# Antibody Fv variants against the type VI secretion tube protein Hcp

The target was Hcp, the tube protein of the bacterial type VI secretion system.

Target sequence: MAVDMFLQIEGIAGDSTDSKHAKWIEILSYTHSIVQSSGGAASAQGTHAGGRADFSDFSLVKRLDSSSPTLIKFVCDAKPIPTITFELCRAMGEKTCFMKYILVDSIISSYRPSGHSQGEDMVPLEELSFRFGDIKFEYTPTDPRSGGKSGPAIKSGWSTIENKPL

Starting Fv, with VH and VL each numbered sequentially: VH: EVQLVQSGAEVKKPGESLKISCKGSGYTQTDFTIAWVRQMPGKGLEWMGMIYTASSSTRYSPSFQGQVTISADKSITTAYLQWSSLKASDTAMYYCARVGDGRIYTFDYWGQGTLVTVSS VL: DIVMTQTPLSSPVTLGQPASISCRSSQSLDDNFIQYDISWLQQRPGQPPRLLIYKISNRYSGVPDRFSGSGAGTDFTLKISRVEAEDVGVYYCMQKNYDSLTFGGGTKVEIK

Folding the sequences together gives this model.
Amino acid sequence: MAVDMFLQIEGIAGDSTDSKHAKWIEILSYTHSIVQSSGGAASAQGTHAGGRADFSDFSLVKRLDSSSPTLIKFVCDAKPIPTITFELCRAMGEKTCFMKYILVDSIISSYRPSGHSQGEDMVPLEELSFRFGDIKFEYTPTDPRSGGKSGPAIKSGWSTIENKPL
Amino acid sequence: EVQLVQSGAEVKKPGESLKISCKGSGYTQTDFTIAWVRQMPGKGLEWMGMIYTASSSTRYSPSFQGQVTISADKSITTAYLQWSSLKASDTAMYYCARVGDGRIYTFDYWGQGTLVTVSS
Amino acid sequence: DIVMTQTPLSSPVTLGQPASISCRSSQSLDDNFIQYDISWLQQRPGQPPRLLIYKISNRYSGVPDRFSGSGAGTDFTLKISRVEAEDVGVYYCMQKNYDSLTFGGGTKVEIK
């Protein structure tokens, strides 16, 4: 089932014409990792050896759009951003947003544009990464046949600064 | 240090247009975010909207959408609040406020206010 | 819109005594999806507002340590440990997020 991805940063408009995400930034792909870096042993009861989770920067790929000049300014200024919202939505059916990330107290850590002089109809792609203080997650179950909501949302979050649950 | 200086008091008749200004100085960055806040006589504070010069975008409170126009001129660090046709109910004190740089994320500097009086 | 309700409307206080101002939101501000910023403003007579507290409990630069903020969920409080003559004025709470911004109705602090 096709997925549409949308990003919102306060005061930064993108080019989305989606009815529920007007002027959000359209996102093509994302990557993020959480790794338990210590050599502690895990057990069936969740025993741990005192390690801490390592969070990668939250990375996105987008097309060049109306947001790009402002994003560049924010990288250069290391502008603190209170909230970044990233939503994954079903492309068809009820278009339910089944996954939501909220990055709290963040900066744009990198901006990597690329392009080709020989490309036709190809809008340049840009890679954008965020370093965040807190990360929040919401998953909303959907029916695979209709794409509609099939259960209550499941929420979790973590503070990387305090190394503890939210 | 940051300062916001607003244009002087205005006395107007209903139906007239008006544009008031908020000039900033002492900014550490070239872009700014300015909010406009109304205070009716003897009443509390009401947020009217904000302008983000970095993206040239404007956000309005639902109560003020279509009632006023917020704009800015970055070259002179000035934000504007404008009415096309004033009403007597527009009589109020109007403040501009800056959304802070850094991790404050709220209004750290305020202008002195512009009193607008609309009477026939 | 999120309604912010302040109590009391008026707080006459003996000089040197504490004052406490309450602000209650119409919905919980502990939502994991929307990051709310709770702040407090002071407006002295005839002056513009000024920032006292941001992010619930952080004092803004130059604000005396007799001012403190606290709260969670729907209930937020500004405390003045020892009211001084210069503290006379109206105090407003405010919530701000990426989508909305609302003020409380104000609390007048005065010396009795």

Every structure and binding outcome here was computed rather than measured.

## Candidate 1: VH Y105P and VL Q35T

VH Y105, in CDR-H3, lay against target P80, I81 and P82 and hydrogen-bonded to target D105, while VL Q35, in CDR-L1, had no consistent partner. The binder bearing VH Y105P and VL Q35T was predicted to stick far worse than the starting design. It could not be placed reliably. Proline removes the aromatic ring and constrains the backbone, making it the likelier culprit.

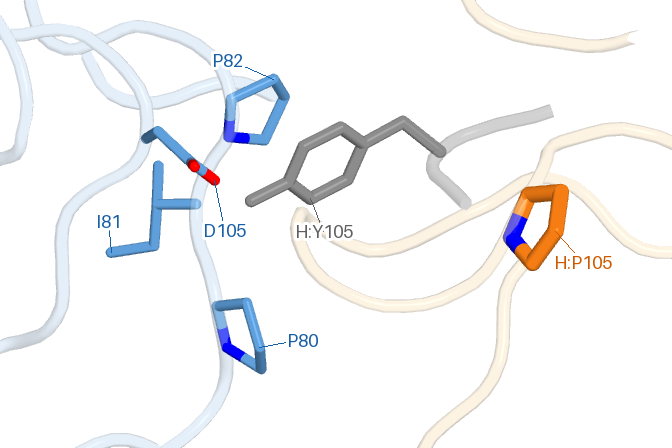
VH Y105P laid onto the earlier pose, with the old side chain gray, the new one orange and target P80, I81, P82 and D105 blue. Here and below, any dashes link polar atoms that lie close in one sampled model; the discussion ignores those that don't recur across predictions.

## Candidate 2: VH Y105F

This change kept the ring that met target P80 to P82 and removed the hydroxyl. Against the starting design, the variant lost heavily on predicted affinity. No dependable pose emerged. The hydrogen bond to target D105 may have mattered in this particular background.

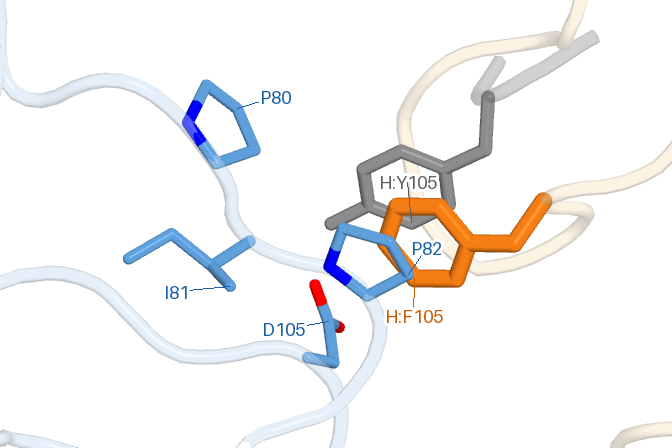
VH Y105F beside target P80, I81, P82 and D105.

## Candidate 3: VH Y105P, VL Q35E and VL Y98I

Proline again replaced VH Y105, glutamate replaced the unengaged VL Q35, and isoleucine replaced VL Y98, which rested on target Q8 and E10 from CDR-L3. With these in place, the modelled binder fell far short of the starting design. Its position was uncertain, and losing the VH ring could have masked any effect of the VL changes.

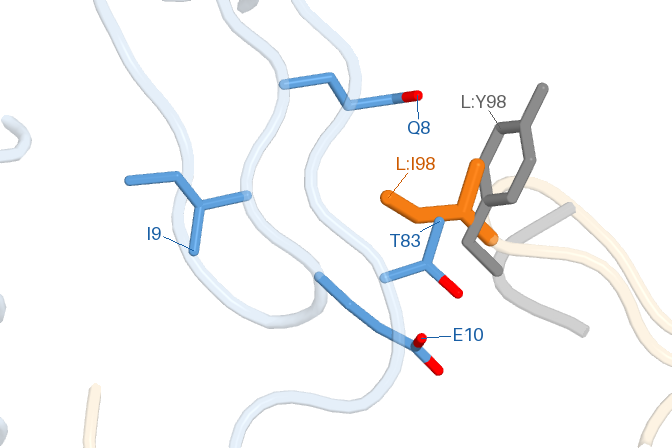
VL Y98I beside target Q8, I9, E10 and T83.

## Candidate 4: VL D31L and VL F33N

In CDR-L1, VL D31 grazed target K136 and K155, and VL F33 leaned on target I102. Changing them to leucine and asparagine sent predicted binding sharply down from the starting design. There was no trustworthy pose to inspect, but a small amide would probably cover an isoleucine poorly.

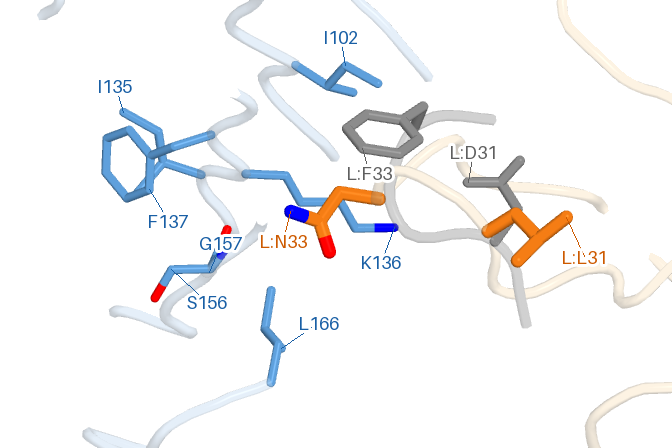
VL F33N and D31L laid onto the earlier pose, near target I102, K136 and F137.

## Candidate 5: VH Y52N and VH Y105W

VH Y52, in CDR-H2, covered target E10 and G11 and hydrogen-bonded to the glutamate. It became asparagine, while VH Y105, over the target's prolines, became tryptophan. The prediction was severely impaired binding relative to the start. The complex remained ill-defined, so the shorter reach of asparagine, the bulk of tryptophan or both could have been responsible.

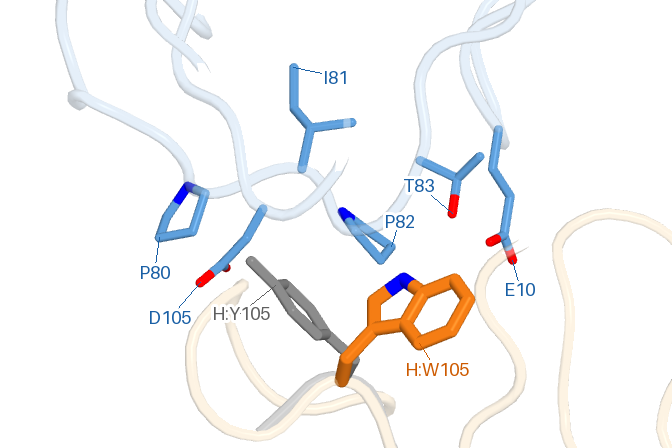
VH Y105W laid onto the earlier pose, near target E10, P80 to T83 and D105.

## Candidate 6: VH Y52K and VH Y105I

The same tyrosines, facing the target's E10 and P80 loops, became lysine and isoleucine. This binder was expected to hold the target far more weakly than the starting design. It found no convincing placement. Lysine can pair with glutamate, but that possibility apparently did not offset the loss of both tyrosines.

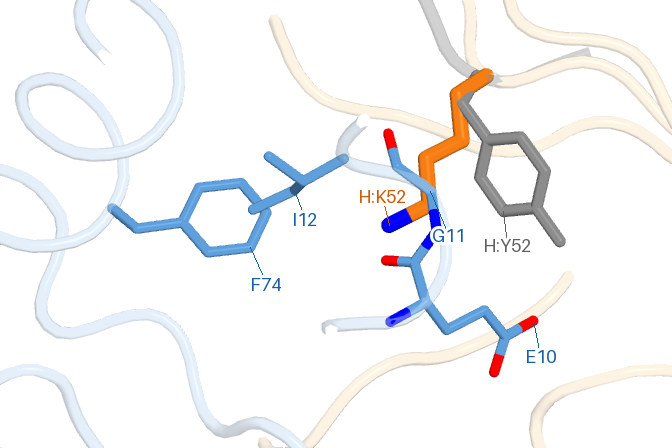
VH Y52K laid onto the earlier pose, near target E10, G11, I12 and F74.

## Candidate 7: VL Y98V

VL Y98, lying against target Q8 and E10, was changed alone to valine. Against the starting design, the variant won on predicted affinity, and the change was carried forward. Valine touched the same two residues, while VH Q29 left target D77. A compact side chain may have fitted more easily, though the contacts did not explain the gain.

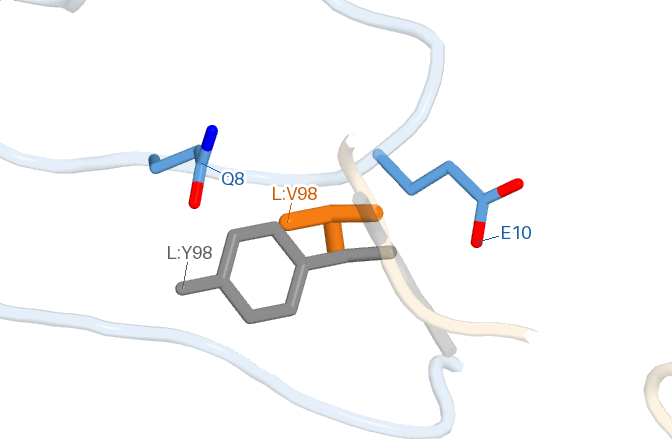
VL Y98V beside target Q8 and E10.

## Candidate 8: VH A54L, VH S57D and VH Y105F

In CDR-H2, the VH A54 backbone hydrogen-bonded to the target's helical T70 and K73, and VH S57 brushed target G11. VH Y105 still bonded to target D105. With VH A54L, S57D and Y105F in place, the binder was predicted to underperform the best design so far by a wide margin.

Leucine lay on target T70, K73 and F74, aspartate reached target A13 and K23, and VH D31 switched its salt bridge from target K73 to K79. The hydrogen bonds from VH positions 54 and 105 were gone, and together these losses may have outweighed the new contacts.

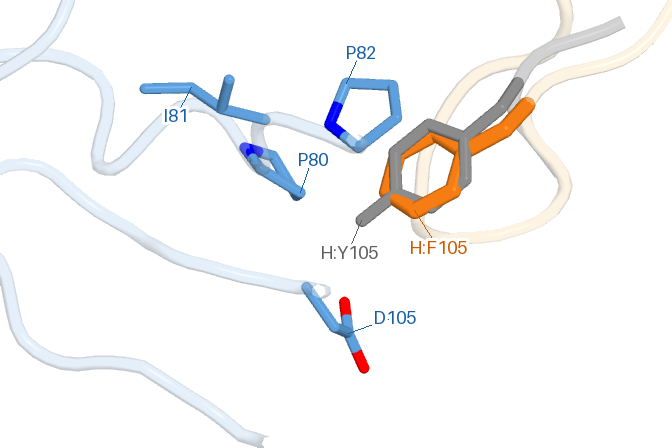
VH Y105F with target P80, I81, P82 and D105.

## Candidate 9: VH S57V and VL D37F

VH S57 only skimmed target G11, as VL D37 in CDR-L1 did target P82. With valine and phenylalanine there, predicted binding rose steeply over the best design so far, and both changes were kept.

VH V57 settled on target A13 and VL F37 on target P82. VH Y105 added packing against target D105, and VL D31 exchanged its salt bridge to target K155 for a backbone hydrogen bond. Matching nonpolar side chains to nonpolar loop residues probably helped, although neither change could be credited separately.

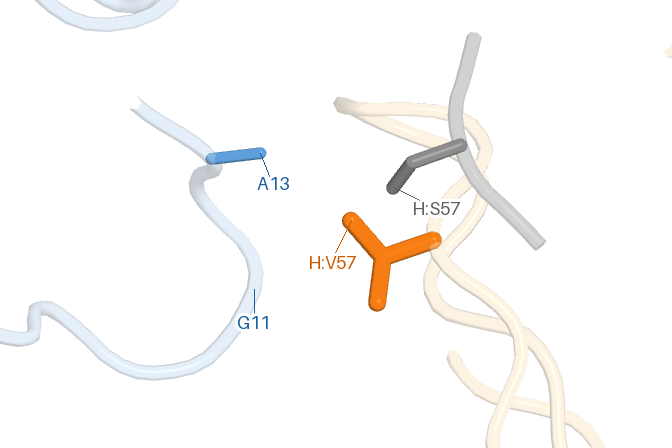
VH S57V beside target G11 and A13.

## Candidate 10: VH D31E, VH A54S and VL F33M

VH D31, in CDR-H1, paired with target K73 near the like-charged D77, and VH A54 touched target F74. VL F33 now lay across target K100, I102, K136 to E138 and K155. For glutamate, serine and methionine at these positions, the model gave much weaker binding than for the best design so far.

Methionine kept the ring's partners, but glutamate moved to target K79 and serine made only glancing contacts. VH V57 left target A13, and VH Y105 slid from target P80 and I81 toward E10. That pattern suggested a shift in how VH sat.

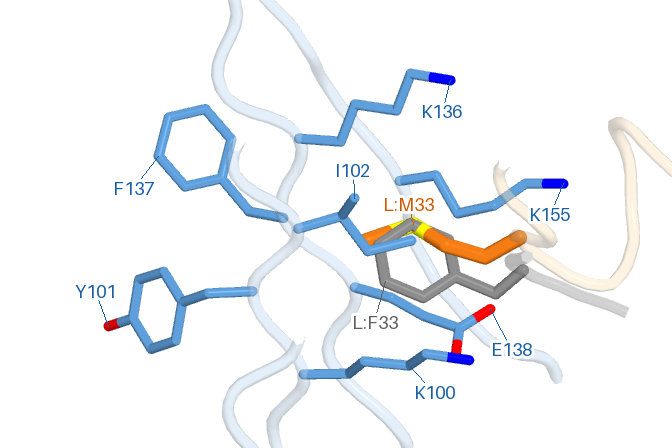
VL F33M among target K100, I102, K136, F137, E138 and K155.

## Candidate 11: VH R103S, VH Y105R and VL V98Y

VH R103, in CDR-H3, touched target P80 and formed a salt bridge with target D105, both also partners of VH Y105. These binder residues became serine and arginine, and VL V98, on target Q8 and E10, reverted to tyrosine. The resulting binder was predicted to stick far worse than the best design so far. No reliable pose was found. Moving the arginine along the loop apparently failed to replace the original pair, and the reversion may have added to the cost.

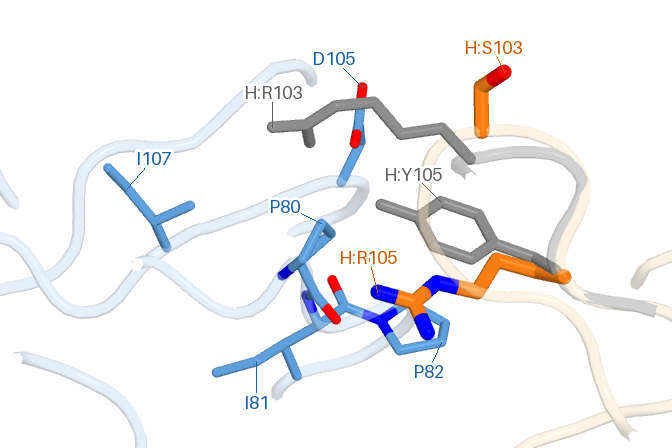
VH Y105R and R103S laid onto the earlier pose, near target P80 to P82, D105 and I107.

## Candidate 12: VH Y52H

Histidine replaced VH Y52, the ring that covered target E10 and G11 and hydrogen-bonded to the former. Against the best design so far, the variant lost badly on computed affinity. Histidine retained only target G11, and several VL contacts rearranged. It was probably too short to reach the glutamate, and this single change argued that the tyrosine's hold there mattered.

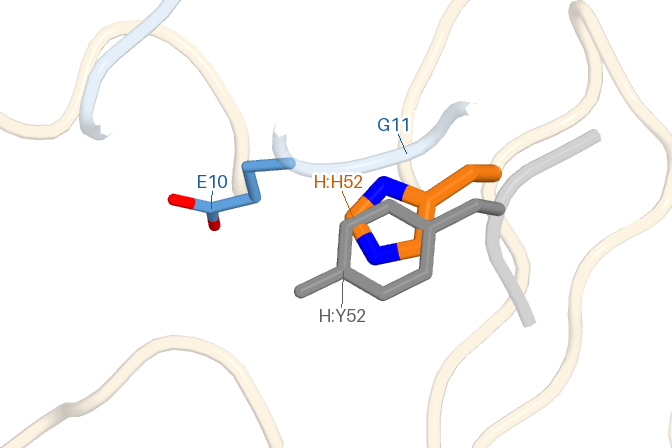
VH Y52H beside target E10 and G11.

## Candidate 13: VH Y105R and VL K96H

VH Y105 covered target P80 to P82 and D105, while VL K96, in CDR-L3, formed a salt bridge with target E10. With arginine and histidine in their places, the modelled binder trailed the best design so far by a long way. Its placement was unresolved. Histidine is mostly uncharged at neutral pH, so the binder probably gave up both a charge pair and aromatic packing.

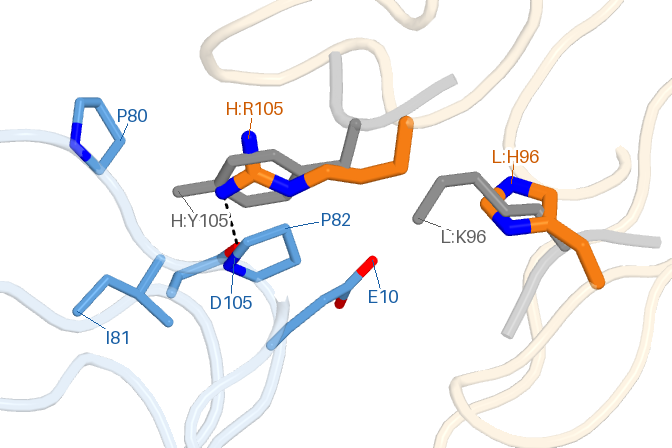
VH Y105R and VL K96H with target E10, P80 to P82 and D105.

## Candidate 14: VH A54L and VL F33N

Leucine replaced VH A54 beside target F74, and asparagine replaced VL F33 on the strands around target I102. Predicted binding dropped far below that of the best design so far.

Leucine met target K73, F74 and K79, but asparagine scarcely reached target I102 and K136. VH Y105 lost target P80, I81 and its hydrogen bond to D105. Both changes had appeared in earlier losing combinations, and either crowding at the helix or uncovering the strands could have contributed.

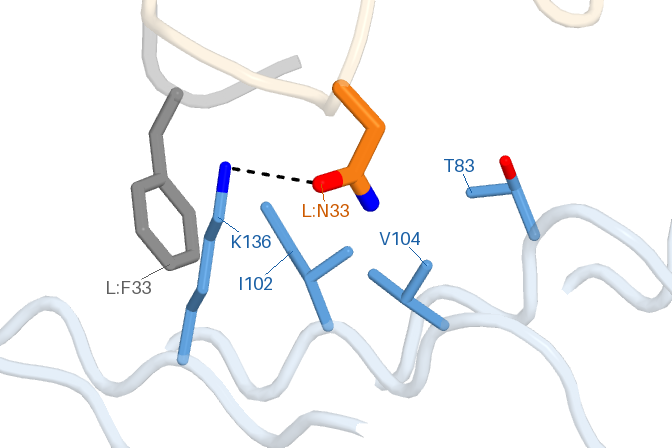
VL F33N near target T83, I102, V104 and K136, with the old binder laid onto the new pose.

## Candidate 15: VH S55G, VH V99M and VH Y105F

VH S55, in CDR-H2, hydrogen-bonded to the target G11 backbone. In CDR-H3, VH V99 had no regular partner and VH Y105 bonded to target D105. For glycine, methionine and phenylalanine respectively, the model returned improved binding over the best design so far, and all three were carried forward.

Glycine bonded to target G11 backbone to backbone, methionine grazed target E10 and P82, and VH D101 gained a salt bridge to target K79. Phenylalanine kept the tyrosine's packing without its hydrogen bond. VH Y105F had fared very poorly in candidates 2 and 8, so the surrounding changes, perhaps including VL F37 on target P82, seemed to have made the hydroxyl dispensable. No single change could be credited with the gain.

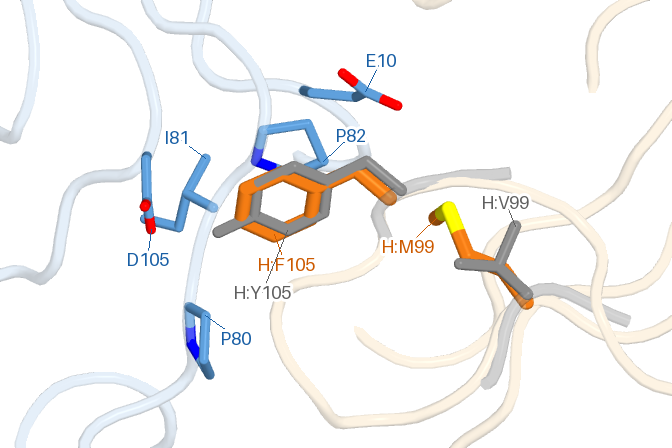
VH Y105F and V99M with target E10, P80 to P82 and D105.

## Candidate 16: VH F105L, VL F33M and VL Q35D

VH F105 covered target P80 to P82 and D105, and VL F33 spanned target K100 to I102 and K136 to E138. VL Q35 by now touched target T83 and V104 and hydrogen-bonded to K136. The binder bearing leucine, methionine and aspartate there was predicted to stick less well than the best design so far.

Leucine missed target I81, methionine shifted toward target V104, D134 and L166, and aspartate made no lasting contact. Flat rings and the longer glutamine plausibly fitted these surfaces better.

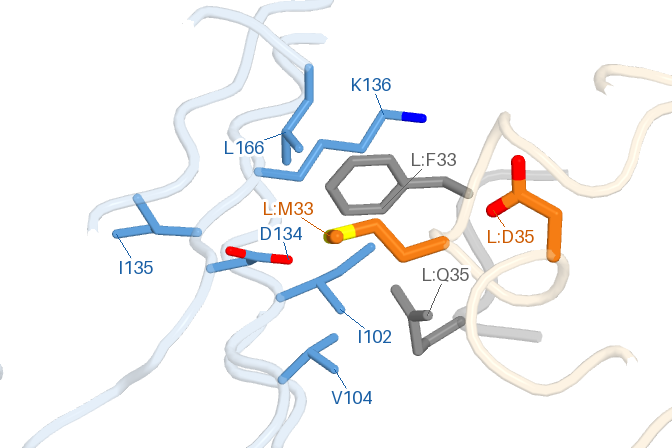
VL F33M and Q35D near target I102, V104, D134, K136 and L166, with the old binder laid onto the new pose.

## Candidate 17: VL N32Q, VL Q35F and VL F37L

Within CDR-L1, VL N32 brushed target K155, VL Q35 engaged target T83, V104 and K136, and VL F37 lay on target P82 and V104. Against the best design so far, the VL N32Q, Q35F and F37L variant lost on predicted affinity.

The new glutamine reached target K136, but phenylalanine kept only target V104 and leucine lost steady contact. The salt bridge from VH D101 to target K79 also disappeared. Uncovering the proline and losing the hydrogen bond from VL position 35 were likely costs.

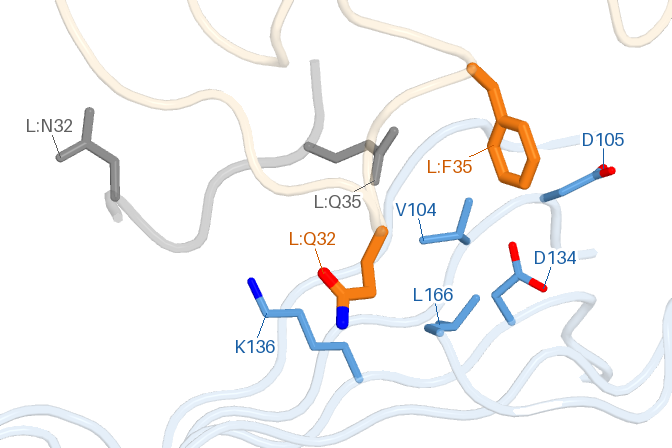
VL Q35F and N32Q near target V104, D105, D134 and K136, with the old binder laid onto the new pose.

## The final design and what Hcp wants from a binder

Candidate 15 was best overall, with far better predicted binding than the start. It carried VH S55G, S57V, V99M and Y105F, and VL D37F and Y98V.

Final sequence: VH: EVQLVQSGAEVKKPGESLKISCKGSGYTQTDFTIAWVRQMPGKGLEWMGMIYTAGSVTRYSPSFQGQVTISADKSITTAYLQWSSLKASDTAMYYCARMGDGRIFTFDYWGQGTLVTVSS VL: DIVMTQTPLSSPVTLGQPASISCRSSQSLDDNFIQYFISWLQQRPGQPPRLLIYKISNRYSGVPDRFSGSGAGTDFTLKISRVEAEDVGVYYCMQKNVDSLTFGGGTKVEIK

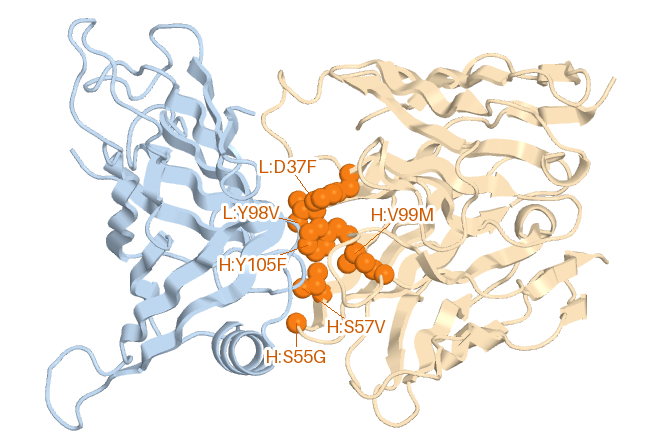
The final complex, with the target pale blue, the binder pale orange and side chains that differ from the start as orange spheres.

The predictions favored aromatic rings on the target's nonpolar surfaces: VH position 105 over P80 to P82, VL F37 on P82 and V104, and VL F33 on the strands around I102. Tyrosine served at VH position 105, whereas phenylalanine succeeded only alongside other changes. Target E10 was best met by the tyrosine at VH position 52, accompanied by VL K96.

Around these, the best model paired VH D31, D101 and R103 with the opposite charges of target K73, K79 and D105, and VL Q35 hydrogen-bonded to target K136. Compact side chains suited the target's Q8 to A13 stretch, with valine at VL position 98 and VH position 57 and glycine at VH position 55, while VH A54 stayed small against the helix.

The predictions argued against shortening VH Y52, replacing the three packing rings with nonaromatic side chains, enlarging VH A54 or removing the charge pairs. Only the first was tested alone, so the others remained inferences from combined changes.